# Designing a minibinder against a Desulfovibrionaceae periplasmic protein

The target was a substrate-binding periplasmic protein from Desulfovibrionaceae.

Target sequence: MTHDLAGQAYVDQENWELRGIEHSGKRAFNLEVVREIMLAIGNKGRIREVSFAQGMQALSSRPDTVFFNVYRTPQREARFKWVGPLQREIDYLYGLRSSGPIGGLAEAKQVPGICTVDGSQHHATLLELGFTNIVPARTYLQCFAMLKEGAVTLAVSSEETLLRKLRQTKLPASDISRVSEPLLQSAGYIAFSPDIDDTTVRKWQAALNALISSGRFQELYERYY

Starting binder: FTDKEVEEFLAKEFEKFLRDMLPAFEQEVQDVLESPDFGKNSEEKIEKIFKKHKRNLKNYLESLKEPTIWIDNGSGSDNGDD

A model of the two together, with the target as the first chain:
């Protein structure tokens, strides 16, 4: 079995196409959702993996291009056509329960240190919100190791990947508390090059909406995310 | 990606598709030939294997007429917490 998409996909031997590995994460889930959209609308294409940088470059410069797991930001809004969201992502500040409750982002600005990955979107968001207590690290595992040791008071994590990082740093989930106010909310979308007509984009959105309304979208989430 | 780079990507993809598919076809046929119950329904089993691989080749070639559909392989940073 091939472990494509950072271990979230494989190439099946029945149809020779990418399939998601169960319970492996966001990309497995998104892959299976998009696959079912394509089946529903009769799109006979194949999903192909690419580096993020090359995918964004292709989306920006080539016709007839679809690239998914793209955040729909104000800077990108007018450049592409959009179907989604495929998933919503919510990022929070997390601390040790033993450190006591922190009521929101304003109070979080007063703690001794908040760890995030240097140069990440989380880092940029903290700066934009006026935080001056940022402790940058190379990886989020470093951040959670520092949280465990008390070197920082809070660490940034998405809600979706928190448990994986806690497991890897041997922090019990029962020892962790969340600042209730989210740091960042975002959503991954399917992005289309602008030459693709609106009728096609609407067919994709209608197929996604049908997966959601039928409960199939939730089944895929539970199976692959 | 330039047009040439995409062309090269698709050419390499097709080569890999064939390189993987042909041995799988051969192994599936060989499994029927080596089966303890060879002779019973063996012609039907082999026809199904041939039909499957012919369909997969046709479907692959048809996919080249559709837009290119890309997924991020995790090497990017739209979300740094991946």
């Amino acid at each position: 079995m091939t472990h494509d998409l950072a271990g979230q996909a494989y190439v099946d031997q029945e149809n020779w196409e990418l399939r998601g590995i169960e319970h492996s994460g966001k990309r497995a889930f998104n892959l299976e959702v998009v696959r079912e959209i394509m089946l529903a609308i009769g799109n006979k294409g194949r999903i192909r993996e690419v580096s993020f940088a090359q995918g964004m470059q292709a989306l920006s410069s080539r016709p007839d291009t679809v690239f998914f797991n793209v955040y729909r930001t104000p800077q990108r809004e007018a450049r592409f056509k959009w179907v989604g969201p495929l998933q919503r992502e919510i990022d929070y500040l997390y601390g040790l329960r033993s450190s006591g409750p922190i009521g929101g982002l304003a109070e979080a600005k007063q703690v001794p240190g908040i760890c995030t990955v240097d140069g990440s979107q989380h880092h940029a968001t903290l700066l934009e919100l006026g935080f001056t207590n940022i402790v940058p690290a190379r990886t989020y595992l470093q951040c959670f190791a520092m949280l465990k040791e008390g070197a920082v008071t809070l660490a940034v994590s998405s809600e979706e990947t928190l448990l994986r990082k806690l497991r890897q740093t041997k922090l019990p989930a029962s020892d962790i508390s969340r600042v209730s106010e989210p740091l960042l909310q975002s959503a991954g979308y399917i992005a289309f090059s602008p030459d693709i007509d609106d009728t096609t984009v609407r067919k994709w959105q209608a197929a996604l909406n049908a997966l959601i309304s039928s409960g199939r979208f939730q089944e895929l989430y539970e199976r692959y995310y | 990606f330039t047009d040439k780079e995409v062309e090269e990507f698709l050419a390499k993809e097709f080569e890999k598709f064939l390189r993987d598919m042909l041995p799988a076809f051969e192994q599936e046929v060989q499994d029927v030939l080596e089966s303890p119950d060879f002779g019973k329904n063996s012609e039907e089993k082999i026809e199904k294997i041939f039909k499957k691989h012919k369909r997969n080749l046709k479907n692959y070639l048809e996919s080249l007429k559709e837009p290119t559909i890309w997924i991020d392989n995790g090497s990017g940073s739209d979300n740094g917490d991946d």

All structures here were modeled, so every effect on binding is a prediction, not a measurement.

## The first helix and the strand

The L10K variant ranked worse than the starting design, which remained the reference. In the binder's first helix, Leu10 had rested against the target's Arg48, whereas lysine found no stable partner. Leucine can cover the hydrocarbon stem of an arginine, and lysine probably suited this spot less because it brought a like charge.

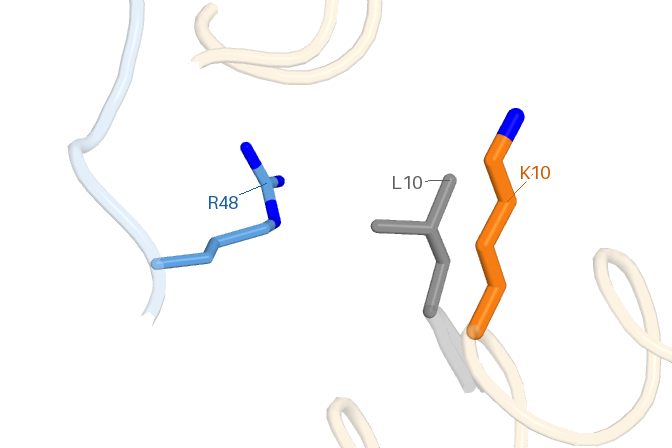
L10K beside target Arg48, with the old side chain in gray, the new one in orange and target residues in blue. Only one of the repeated predictions is pictured each time, with dashes for its possible hydrogen bonds; the text counts only contacts that most of the models share.

The calculation strongly disfavored I69R. On the binder's strand, Ile69 had nestled among the target's Met38, Val66, Phe68 and Trp204 while hydrogen-bonding, backbone to backbone, with target Arg48. With arginine, the complex could not be modeled reliably. A long, charged side chain was presumably a poor match for this hydrophobic pocket.

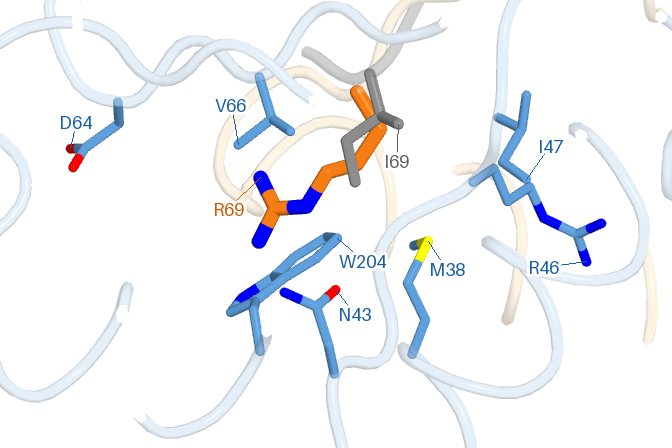
I69R among target residues including Met38, Val66 and Trp204.

## The tail and the helical face

D81L left the ranking about unchanged. In the binder's tail, Asp81 had formed a salt bridge with target Lys165 and hydrogen bonds with Ser157, Ser158 and Thr161, but had also sat near the target's like-charged Asp91. Leucine gave all this up and touched only target Thr139. Relief of repulsion may have offset the losses, or the tail may simply have contributed little.

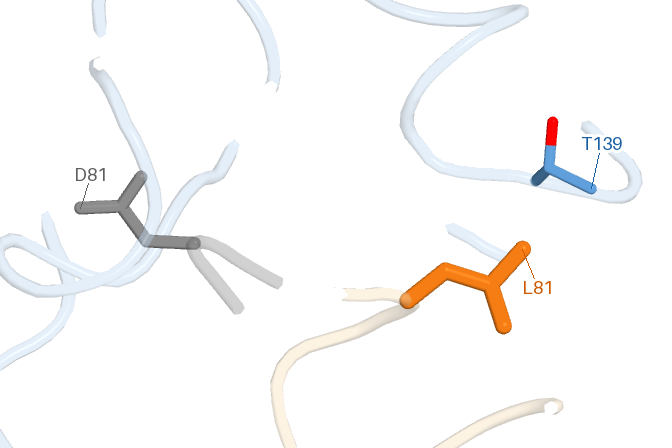
D81L near target Thr139, with the old binder overlaid on the new pose.

S63Q, in the binder's second helix, ranked worse. Serine and glutamine both lay against the target's Gly45 and Arg46, but binder Glu66 lost its packing on target Asn43 and its hydrogen bond to the Lys44 backbone. The longer side chain may have disturbed the fit along this target loop.

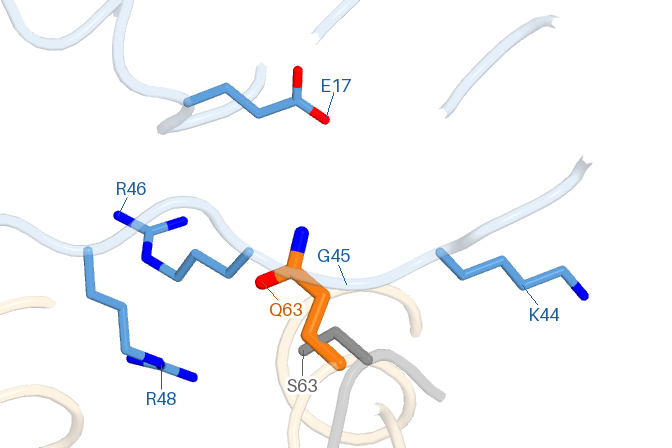
S63Q near target Lys44, Gly45 and Arg46.

The D20F mutation was also disfavored. Binder Asp20 had touched the target's Trp16, and phenylalanine kept that contact while reaching target Gln13. Farther along the first helix, however, binder Glu13 lost its salt bridge and packing with target Arg48. The bulky ring may have shifted the helix, costing more than the added contact gave.

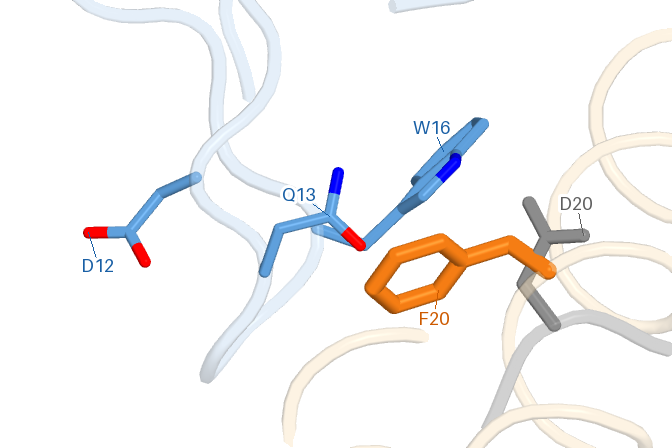
D20F beside target Asp12, Gln13 and Trp16.

With N79Y, the variant ranked about level with the reference. Asn79, in the binder's tail, had hydrogen-bonded to the target's Tyr71 and Glu89. Tyrosine instead lay against both, reached target Lys26 and Asn69, and hydrogen-bonded to Gln87. Trading the old polar bonds for broader packing apparently brought no net gain.

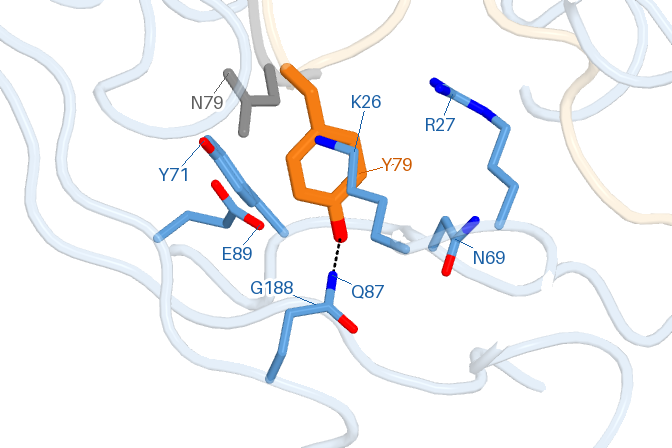
N79Y near target Lys26, Asn69, Tyr71, Gln87 and Glu89, with the old binder overlaid on the new pose.

## The strand and its neighbors

W70L made little difference to the ranking. On the binder's strand, Trp70 had packed against the target's Arg48, Val50 and Phe67. Leucine lost the Arg48 contact but kept the others, along with the backbone hydrogen bonds to target Val66 and Phe68. A smaller hydrophobic residue thus seemed sufficient, although contacts also shifted elsewhere.

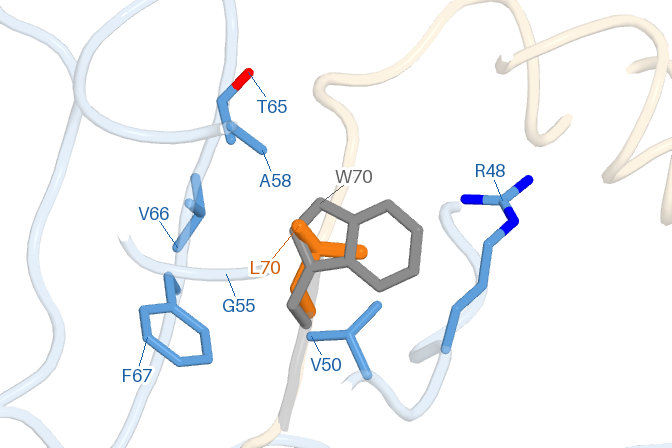
W70L among target residues including Arg48, Val50 and Phe67.

N56A ranked better and became the new reference. In the binder's second helix, Asn56 had hydrogen-bonded to the backbone of target Glu14 and leaned on Trp16, while alanine only grazed this surface. Binder Met21 now reached Trp16, and binder Asn59 gained a hydrogen bond to target Asn15. Trimming the side chain plausibly let the helices settle more comfortably, outweighing the lost bond.

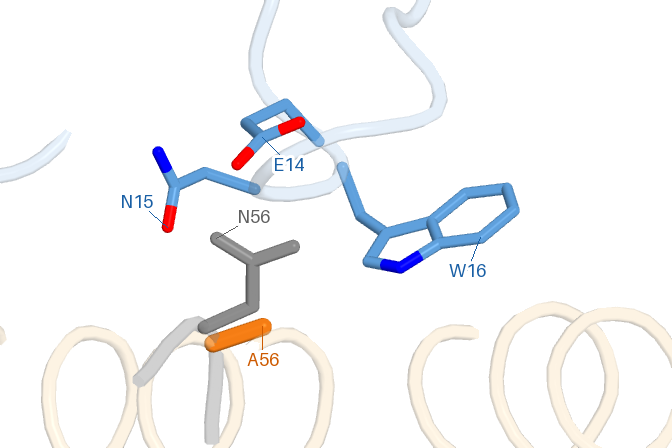
N56A facing target Glu14, Asn15 and Trp16.

Added to this reference, G74E was disfavored by the calculation. In the binder loop following the strand, both glycine and glutamate merely brushed the target's Arg27, and no salt bridge appeared. The local contacts did not explain the result, though the loop may have needed glycine's backbone freedom.

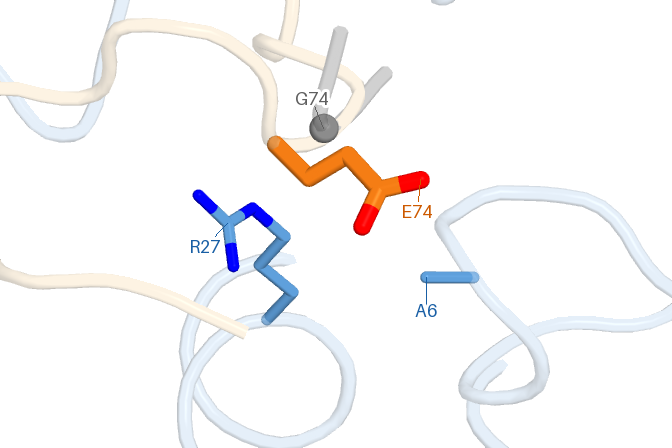
G74E near target Ala6 and Arg27.

The calculation favored W70F, which was carried forward with N56A as the reference. Phenylalanine retained tryptophan's backbone hydrogen bonds and its packing on the target's Arg48, Val50 and Phe67, and added Ala58 and Thr65. Nearby, binder Phe9 reached Val50 and binder Tyr60 hydrogen-bonded to Arg48, although a few other contacts disappeared. The single ring probably fitted this hollow more snugly than tryptophan while filling it more fully than leucine.

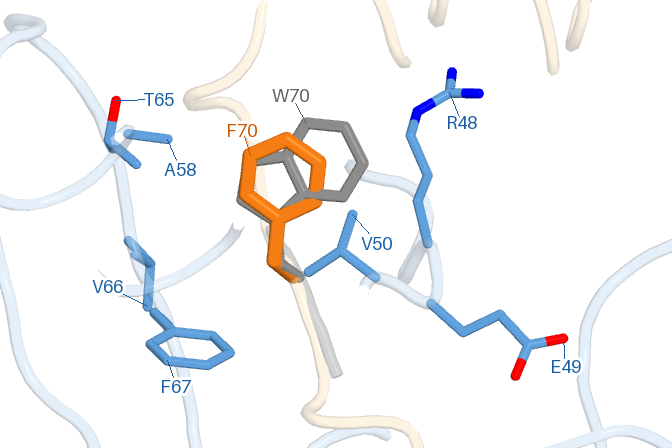
W70F among target Arg48, Val50, Ala58, Thr65 and Phe67.

## The loops and the amino-terminal region

F1N ranked worse than the N56A/W70F reference. At the start of the binder, Phe1 had covered the target's Val50, Gln54 and Gln57, but asparagine held no lasting contact. Binder Thr2 picked up Gln57, yet the salt bridges from binder Asp3 to target Arg62 and from binder Glu13 to target Arg48 disappeared. The ring may have helped seat the first helix.

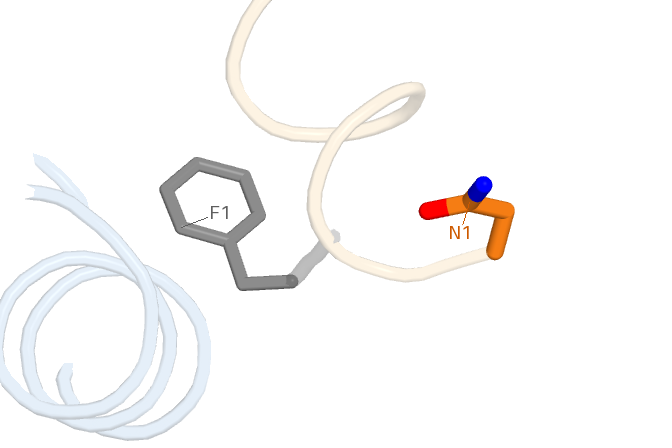
F1N, with the old binder overlaid on the new pose and no target residue close enough to draw.

G80A was neither favored nor disfavored. Gly80, in the binder's tail, had only skimmed the target's Tyr140, and alanine lightly touched both Tyr140 and Val117. The extra methyl group seemed to fit without finding much to grip.

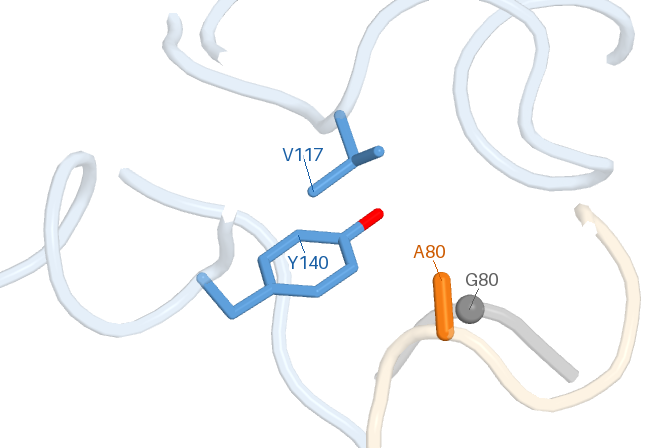
G80A near target Val117 and Tyr140.

The P67V variant ranked worse. Just before the binder's strand, Pro67 had rested on the target's Asp64, and valine kept this contact while adding target Val66. Meanwhile, binder Phe1 slipped off target Val50 and Gln57 and met Arg62. Proline restricts the backbone, so its value may have lain in shaping the entry to the strand.

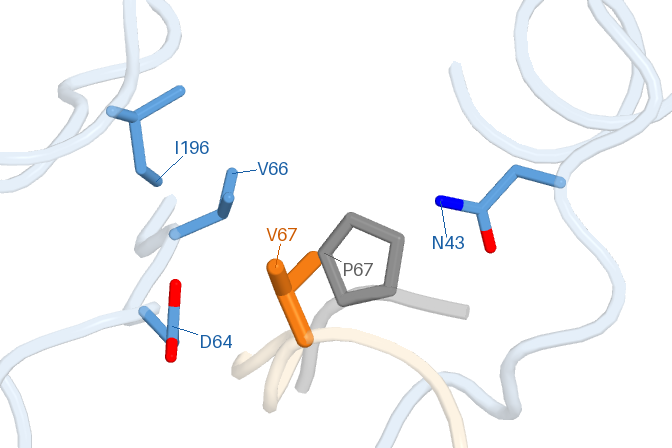
P67V beside target Asn43, Asp64 and Val66.

For D78G, the ranking stayed about the same. In the binder's tail, Asp78 had formed a salt bridge with target Arg76, packed on Phe52 and Tyr71, and hydrogen-bonded to Tyr71. Glycine made only glancing contact, but binder Asn79 took over packing on Phe52 and bonding to the Tyr71 backbone. That rearrangement may have compensated for the loss.

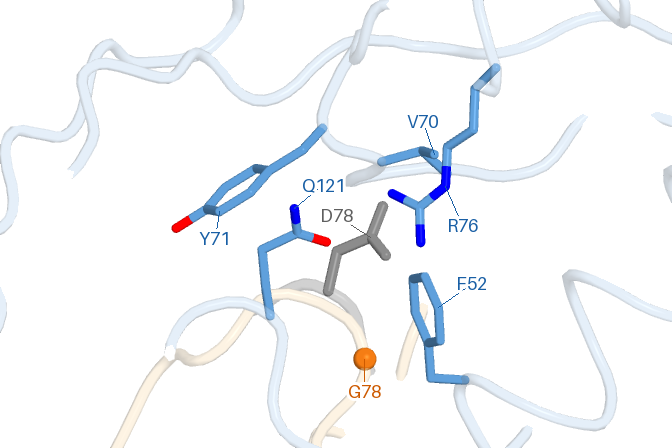
D78G near target Phe52, Tyr71, Arg76 and Gln121.

K16E ranked on a par with the reference. In the binder's first helix, Lys16 had no consistent target partner, while glutamate hydrogen-bonded to target His3. Elsewhere, binder Tyr60 lost its bond to target Arg48. The new bond, close to the end of the target chain, was perhaps too peripheral to matter.

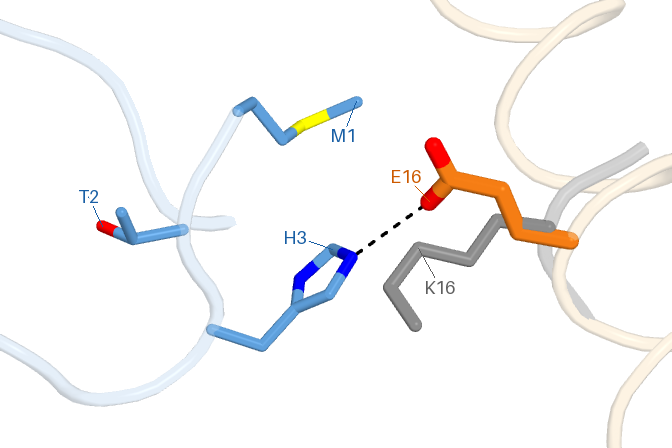
K16E near target Met1, Thr2 and His3.

## The interface as a whole

The best design carried N56A and W70F. It ranked far better than the starting binder, and its interface was predicted with confidence.

Final binder: FTDKEVEEFLAKEFEKFLRDMLPAFEQEVQDVLESPDFGKNSEEKIEKIFKKHKRALKNYLESLKEPTIFIDNGSGSDNGDD

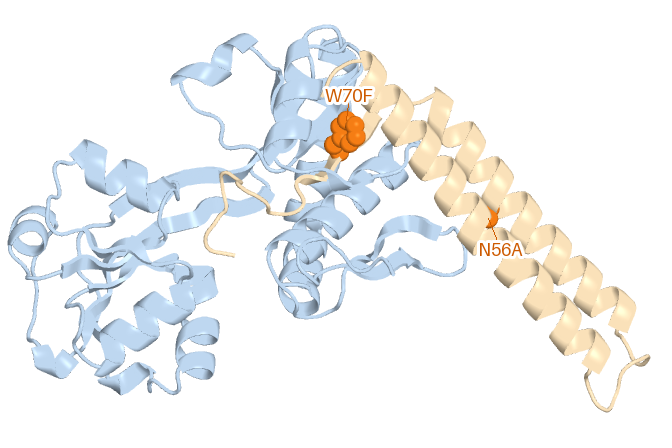
The final complex, with the target in pale blue, the binder in pale orange and the side chains that differ from the start as orange spheres.

The predictions favored a binder strand paired through its backbone with the target on both sides, along Arg48 to Val50 and Val66 to Phe68. Binder position 69 called for a hydrophobic side chain facing target Met38 and Trp204, and arginine there was the most damaging mutation tried. At binder position 70, phenylalanine was preferred to tryptophan or leucine. Binder Ile71 added hydrophobic packing on target Leu31 and Ile47, but was never varied.

Around the strand, the calculation favored keeping binder Phe1 over target Val50, Leu10 against target Arg48, and Pro67 and Gly74 in the flanking loops. Small side chains suited the second helix, with alanine preferred to asparagine at position 56 and serine to glutamine at 63. Phenylalanine at binder position 20 was disfavored despite its added contact.

Binder positions 16 and 78 to 81 tolerated the mutations tried without improving, even where salt bridges were lost. Predicted binding appeared to depend most on a well-fitted hydrophobic strand and uncrowded helices, with added positive charge best avoided beside target Arg48 and in the Met38 pocket.